# Nanobody variants against a putative zinc ribbon protein

A phenylalanine on a helix, surrounded by other nonpolar side chains and fringed with lysines, marks this site on the target, a putative zinc ribbon domain-containing protein from Bacilli.

Target sequence: MAKTPQCQSCGMPMNKPEEFGTEKDGTRSEKFCLKCYENGEWTNPDATFDEFYEISLKGFQESDMSKVGKFFLNKMYTKKFLKKLERWR

Starting nanobody: QLQLVESGGGLVQAGGSLRLSCTASGSTDPAGWFRQGPGKEREFVAVINWDDGKTYYVDSVKGRFTISRDNAKNTLYLQMNSLKSEDTAVYYCAAMSMALGGKVYWGKGTRVTVSS

Folding the sequences together gives this model.
């Protein structure tokens, strides 16, 4: 059974239509979230993989996520995980 | 709705062993164990990373407890060996959503009592 779609750039689960990014014509992306993909383009197109990983991890760590949630993030959100996503293969 | 169901708790003599199980229903897999002793705050026990299988433990249980998973059954295990009275607690399975704002889901807990 398919799980909640994950952004194929940063791994964010996308539960609601507004969490998906947008194509150039304004329709919703099927694969990428609103923070990574806007108007048919990457929101951070010049970032290397390593730079993107650090920015993305920092963003999750600075969110209003619970202390326990941030603990899990620190152990689960690895470069190995992120390299499995379509953007970084 | 994500539901986490723990089992395997009980009364055991010091030095004994128990294996806890946690089965998830829904879209998020269980990832870690926490515990809450009498009069204490809930504390981290063990976590396993889904991708590389790397495990992390609180120092007081290293060498005695082993976290593992069975992806086919969507089940998380905690093998507890060489149990001590200090391990007496309600043990909780925990899972995390990677969505914005990160949400941790908890099971109802299973009680472990270690007698001397």
């Amino acid at each position: 059974m398919a799980k909640t779609p994950q952004c194929q750039s940063c791994g964010m689960p996308m539960n609601k239509p507004e969490e998906f990014g947008t194509e150039k014509d304004g329709t919703r992306s099927e694969k990428f979230c609103l923070k990574c993909y806007e108007n048919g383009e990457w929101t951070n197109p010049d970032a290397t993989f390593d730079e993107f990983y650090e920015i993305s991890l920092k963003g999750f760590q600075e969110s209003d996520m619970s202390k326990v949630g941030k603990f899990f993030l620190n152990k689960m959100y690895t470069k190995k995980f992120l390299k499995k996503l379509e953007r970084w293969r | 709705q994500l539901q986490l169901v723990e089992s395997g708790g009980g009364l055991v003599q010091a030095g004994g062993s128990l294996r806890l199980s946690c089965t998830a229903s829904g879209s998020t897999d269980p990832a870690g164990w926490f515990r809450q002793g009498p009069g204490k705050e809930r504390e981290f026990v063990a976590v396993i990373n889904w991708d590389d299988g790397k495990t992390y433990y609180v120092d007081s249980v290293k060498g005695r407890f082993t976290i593992s998973r069975d992806n086919a059954k969507n089940t998380l295990y905690l093998q507890m060996n060489s149990l001590k009275s200090e391990d007496t607690a309600v043990y909780y399975c925990a899972a995390m959503s990677m969505a914005l704002g990160g949400k941790v889901y908890w099971g109802k807990g299973t009680r472990v009592t270690v007698s001397s």

That phenylalanine is the target's Phe72, met at the start by the binder's Ala31, Phe34, Val47, Ala94, Met96 and Val104. Numbering runs sequentially along each chain and follows no antibody scheme. All structures and outcomes here are computed predictions, untested by experiment.

1. Q: The binder's Val47 rests against target Phe72 and Lys75, while its Asp51 touches Phe81 and forms a salt bridge with Lys84. If V47N/D51V were the only difference from the start, would binding stay the same? A: No, it is predicted to decrease, so the start remains the running best. The variant cannot be placed reliably on the target. Losing a nonpolar contact and a charge pair could both contribute.

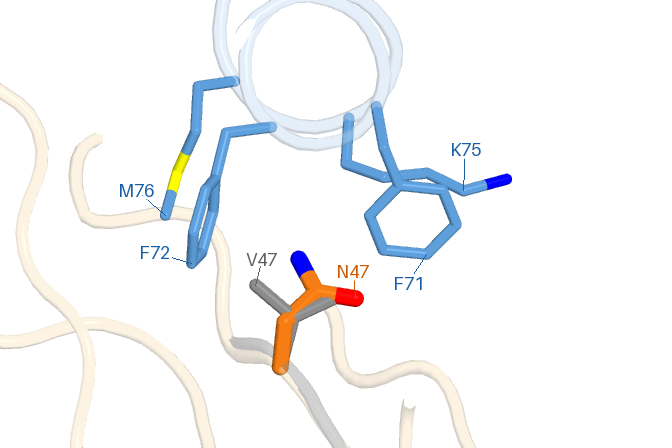
V47N, overlaid on the earlier pose, with the old side chain gray, the new one orange and target Phe71, Phe72, Lys75 and Met76 blue. Dashes in these pictures mark polar contacts in a single prediction; some don't hold up in repeat predictions, and the text doesn't count them.

2. Q: The binder's Ile48 and Asp52 only graze target Met76 and Lys80, respectively, and its Ala99 lies against Pro13. What verdict would you give I48Y/D52V/A99S? A: Favourable; predicted binding rises, and this becomes the running best. The pose shifts: Val52 meets target Thr78 and Lys80, Ser99 meets Lys3 and shares a backbone hydrogen bond with Thr4, and Tyr48 has no stable contact. Binder Pro30 now reaches Phe72 and Met76. The new seating may explain the gain, but no single change can claim it.

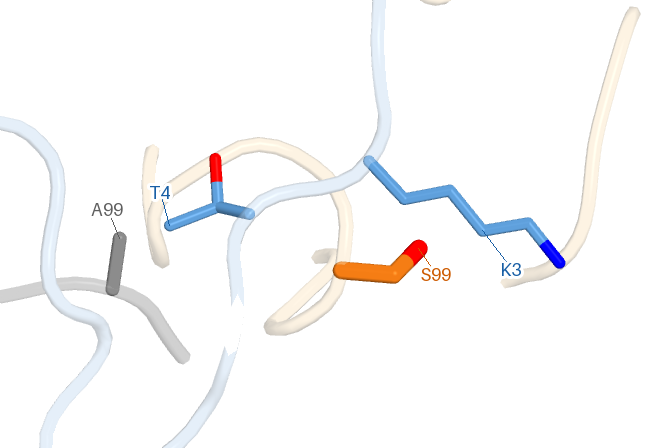
A99S beside target Lys3 and Thr4, with the old binder overlaid on the new pose.

3. Q: Pro30, in the binder's first loop, now sits on target Phe72 and Met76. Would P30V be expected to raise or lower binding? A: Raise it, by a wide margin, and the change is carried forward. Val30 keeps both partners, while binder Leu2, Asp29 and Asp51 gain contacts with target Met1, Met76 and Lys80, respectively. Valine stays nonpolar without proline's backbone constraint, which may let the loop settle better.

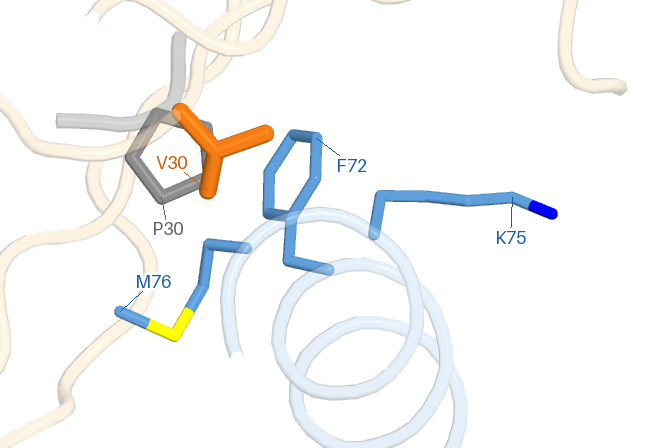
P30V with target Phe72, Lys75 and Met76.

4. Q: The binder's Asp51 forms salt bridges with target Lys80 and Lys84, and also lies against Lys80 with a backbone hydrogen bond. Its Gly101 has a backbone hydrogen bond to Thr4. Would D51N/G101A hurt the binder's grip? A: Yes, modelled binding weakens, and neither change is kept. Asn51 only brushes the lysines, Met76 and Phe81, and Ala101 loses the hydrogen bond. Removing the negative charge is a plausible cause, though replacing the flexible glycine may matter too.

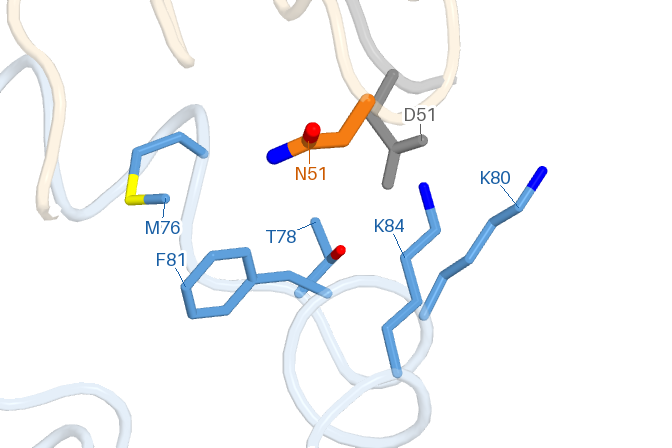
D51N with target Met76, Thr78, Lys80, Phe81 and Lys84.

5. Q: In the binder's third loop, Ser99 holds target Lys3 and Thr4, and Val104 covers Val68 and Phe72. With S99V/V104W, would binding remain the same? A: No, it is predicted to fall sharply, and the design is set aside. No dependable pose emerges. Tryptophan may be too large to fit against the helix, but its effect cannot be separated from that of Val99.

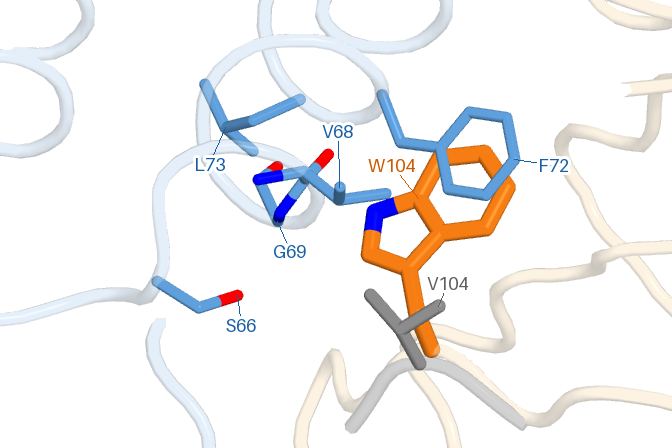
V104W, overlaid on the earlier pose, with target Ser66, Val68, Gly69, Phe72 and Leu73.

6. Q: The binder's Ala31 now only skims target Phe72. How would you judge A31Y? A: Unfavourable; computed binding goes down, so alanine stays. The tyrosine also just skims Phe72, while binder Leu2 and Leu100 lose target Met1, and binder Met98 loses Phe81. The ring seems to disturb the fit without adding useful contact.

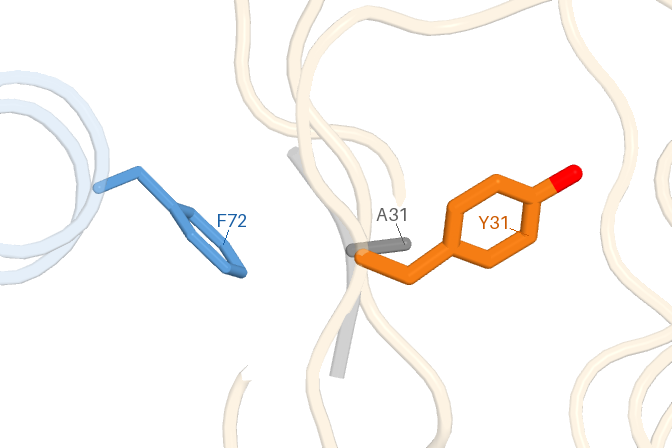
A31Y beside target Phe72.

7. Q: Thr28, in the binder's first loop, has no lasting contact with the target. Should T28V raise or lower binding? A: Neither; the prediction is about level, and threonine stays. Val28 finds no partner either, and binder Leu2 loses target Met1 at no evident cost. Extra nonpolar surface probably offers little where it meets nothing.

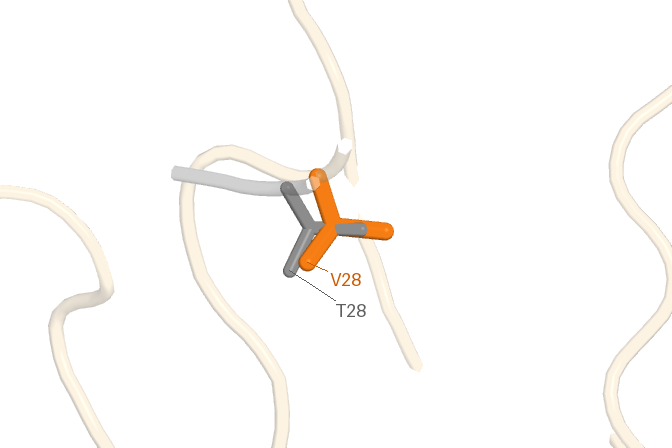
T28V, with no target residue near enough to draw.

8. Q: The binder's Ser99 leans on target Lys3 and pairs its backbone with that of Thr4. Would S99Q loosen the binder's hold? A: No, binding is expected to hold steady, and the running best is unchanged. Gln99 makes the same contacts. A hydrogen bond between backbones needs no particular side chain, which likely explains the tolerance.

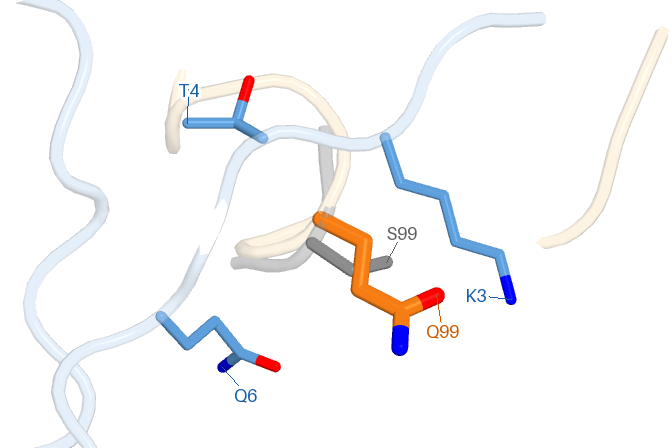
S99Q with target Lys3, Thr4 and Gln6.

9. Q: The binder's Gly32 lies just within reach of target Phe72. If G32H were the only difference, would binding stay the same? A: No, predicted binding drops steeply, and glycine is retained. The variant has no trustworthy placement, so contacts cannot show why. There may simply be no room for a ring so near the target helix.

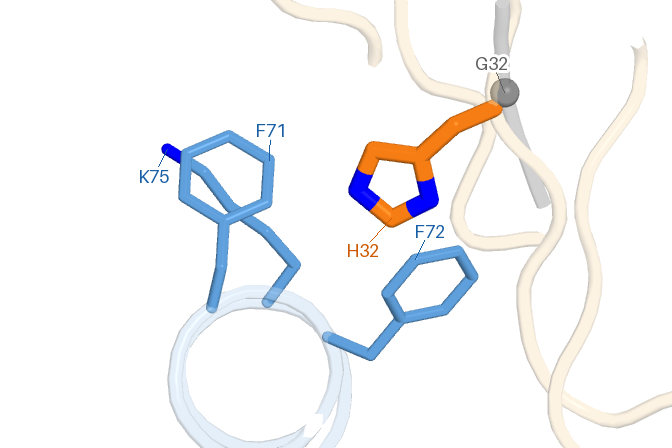
G32H with target Phe71, Phe72 and Lys75.

10. Q: The binder's Asp29 rests on target Met76. What is your verdict on D29R? A: Strongly unfavourable; modelled binding falls a long way, and aspartate stays. Arg29 brings a positive charge close to target Lys84. Binder Asp51 loses its packing and salt bridge with Lys80, and binder Met98 loses Phe81. Repulsion, perhaps compounded by bulk, probably unsettles this lysine-rich edge.

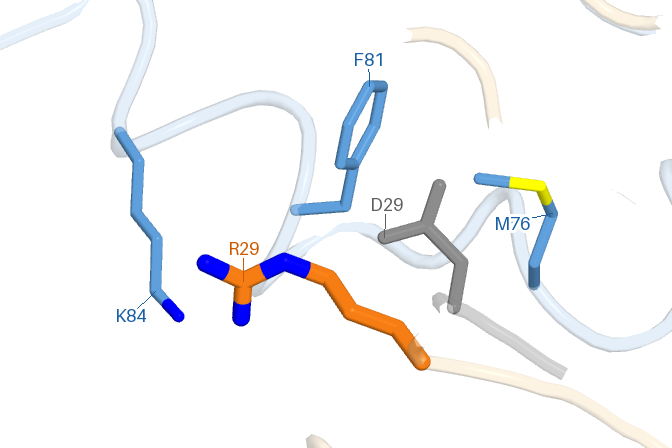
D29R with target Met76, Phe81 and Lys84.

11. Q: The binder's Tyr56 lies against target Lys75, its Met96 spans Gly69, Phe72, Leu73 and Met76, and its Val104 covers Val68 and Phe72. Would Y56D/M96L/V104F be expected to raise or lower binding? A: Lower it greatly, so the design is dropped. Asp56 forms a salt bridge with Lys75 and Phe104 keeps valine's partners, but Leu96 retains only Phe72. Binder Leu2, Val47 and Asp51 also lose contacts. Branched leucine may lack methionine's reach, although crowding by Phe104 could contribute.

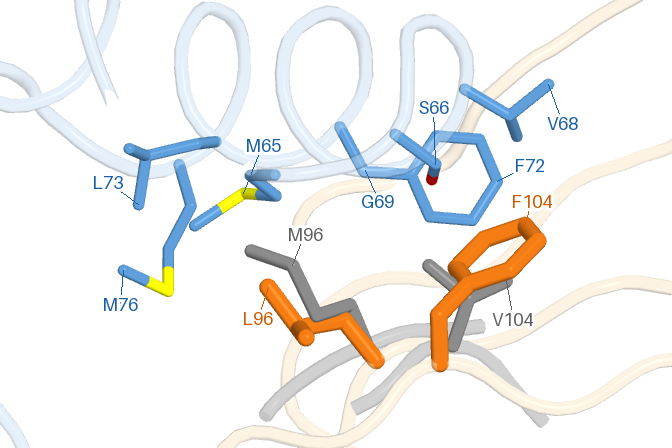
M96L/V104F with target Met65, Ser66, Val68, Gly69, Phe72, Leu73 and Met76.

12. Q: The binder's Asp51 pairs with target Lys80 and Lys84, its Met98 nestles among Gln6, Pro13, Phe60, Leu73, Met76 and Phe81, and its Gly102 grazes Pro13 and Met65. Would D51W/M98L/G102L hurt the grip? A: Yes, predicted binding is far weaker, and none is kept. Trp51 lies against Phe81 and Lys84 without salt bridges, and Leu98 keeps only Gln6, Met76 and Phe81. Leu102 reaches Pro13, Phe60 and Met65, but this apparently cannot offset the lost charge pairs and methionine contacts.

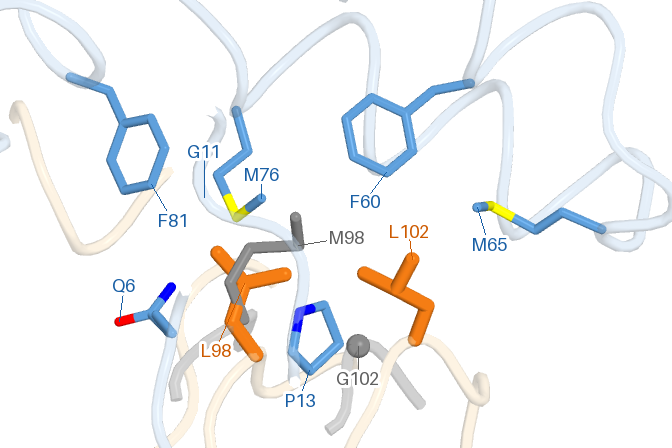
M98L/G102L with target Gln6, Gly11, Pro13, Phe60, Met65, Met76 and Phe81.

13. Q: The binder's Tyr48 has no stable target contact, and its Tyr56 lies against target Lys75. With only Y48I/Y56D, would binding remain the same? A: No, it is predicted to increase, and this becomes the running best. Asp56 forms a salt bridge with Lys75, Ile48 finds no steady partner, and binder Phe34, Asp51 and Gly101 give up some contact. The charge pair might help, or isoleucine might better support the nanobody's fold; this design alone cannot say.

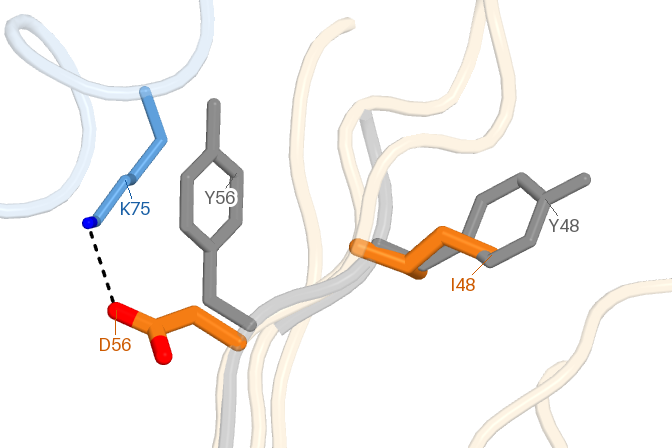
Y48I/Y56D with target Lys75.

14. Q: The binder's Asp29 still rests on target Met76. What verdict fits D29S? A: Unfavourable; computed binding declines, and aspartate is kept. Ser29 hardly reaches Met76, and binder Met96 loses target Gly69. Since both arginine and serine fare worse, aspartate's size and its negative charge near the target's lysines may each be useful.

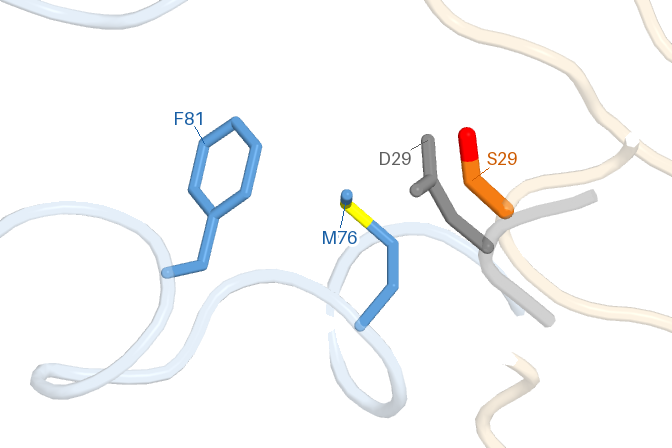
D29S with target Met76 and Phe81.

15. Q: Binder Asp29 and Met96 both touch target Met76, and Met96 also covers Gly69, Phe72 and Leu73. Would you expect D29S/M96Q to raise or lower binding? A: Lower it, and heavily in the prediction, so the running best stands. Ser29 again only brushes Met76. Gln96 hydrogen-bonds to the backbones of Gly69 and Leu73 but packs against Phe72 alone. Binder Met98 loses Phe60 and Leu73, and binder Asp51 its bridge to Lys80. The drop exceeds that for D29S alone, suggesting that a polar amide poorly replaces methionine on this oily surface.

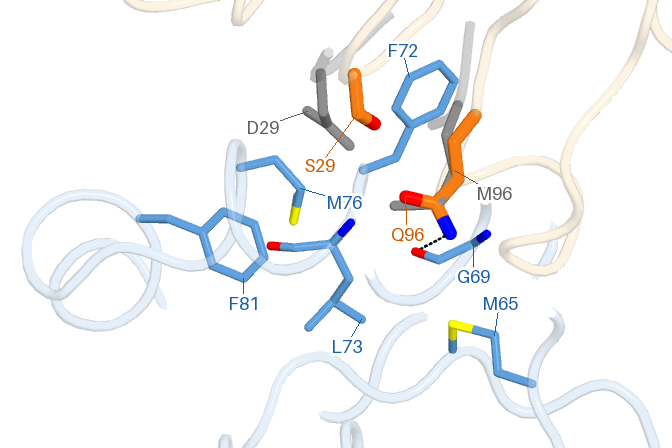
D29S/M96Q with target Met65, Gly69, Phe72, Leu73, Met76 and Phe81.

16. Q: The binder's Asp56 forms a salt bridge with target Lys75. Would D56Y weaken the hold? A: No, modelled binding stays about level, and the running best keeps aspartate. Tyr56 lies against Lys75, which binder Val47 no longer touches. Lysine offers both a charged tip and a hydrocarbon stem, so either partner may serve. This points to Y48I as the likelier source of the gain in design 13, though target contacts do not explain it.

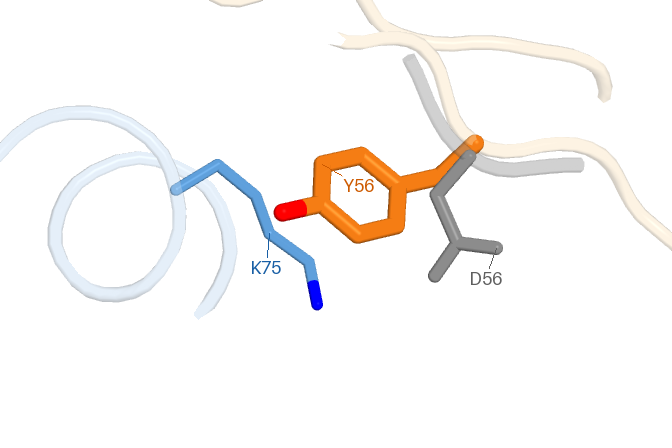
D56Y beside target Lys75.

17. Q: The binder's Gly101 lightly touches target Thr4, Pro13 and Asn15, its Gly102 grazes Pro13 and Met65, and its Val104 covers Val68 and Phe72. Would G101L/G102L/V104L leave binding the same? A: No, it is predicted to decrease, and the changes are dropped. Leu101 presses more closely on the same neighbours, Leu102 meets Phe60 and Met65, and Leu104 keeps valine's partners. Binder Met98 gains target Gly11 and Tyr77 but loses Phe60 and Leu73, and binder Met96 also loses Leu73. The added bulk may push both methionines out of better positions.

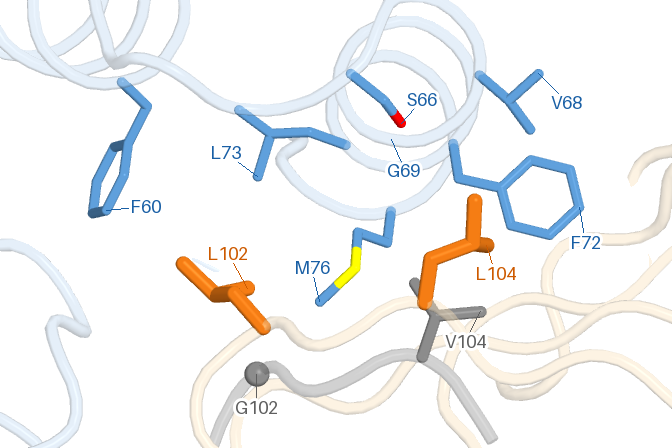
G102L/V104L with target Phe60, Ser66, Val68, Gly69, Phe72, Leu73 and Met76.

The overall best is design 13, which differs from the start by P30V/D52V/Y56D/A99S. Its predicted binding is far better than that of the start, and its interface is modelled with confidence.

Final sequence: QLQLVESGGGLVQAGGSLRLSCTASGSTDVAGWFRQGPGKEREFVAVINWDVGKTDYVDSVKGRFTISRDNAKNTLYLQMNSLKSEDTAVYYCAAMSMSLGGKVYWGKGTRVTVSS

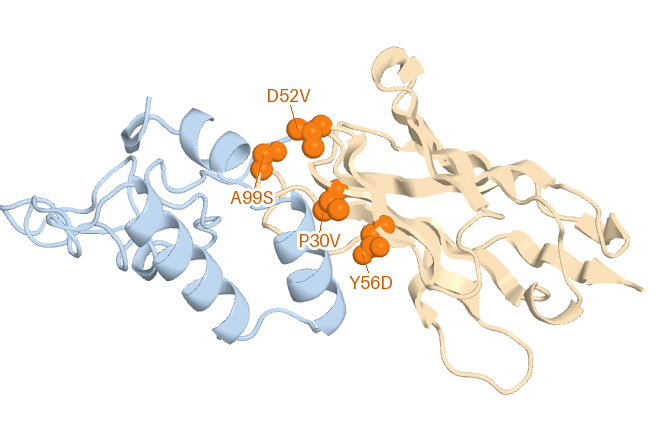
The whole final complex, with the target pale blue, the binder pale orange and the side chains that differ from the start as orange spheres.

Against this target, the predictions favour a closely fitted nonpolar surface around Phe72. The binder's Val30, Phe34, Val47, Ala94, Met96 and Val104 surround that ring, while its Phe44 and Trp106 cover target Phe71 and Val68. Valine in place of proline at binder position 30 is the clearest single gain. Long, flexible methionines appear to suit positions 96 and 98, reaching target Leu73 and Met76, although they are only replaced alongside other changes.

At the edge, the predictions favour aspartate at binder positions 29 and 51, the latter pairing with target Lys80 and Lys84. Binder position 56 accepts aspartate or tyrosine, position 99 makes its backbone hydrogen bond with serine or glutamine, and position 48 seems to prefer isoleucine to tyrosine. They argue against a positive charge at 29 and rings at 31 or 32 and, less certainly because the changes come in groups, against a polar side chain at 47 and extra bulk at 101, 102 and 104.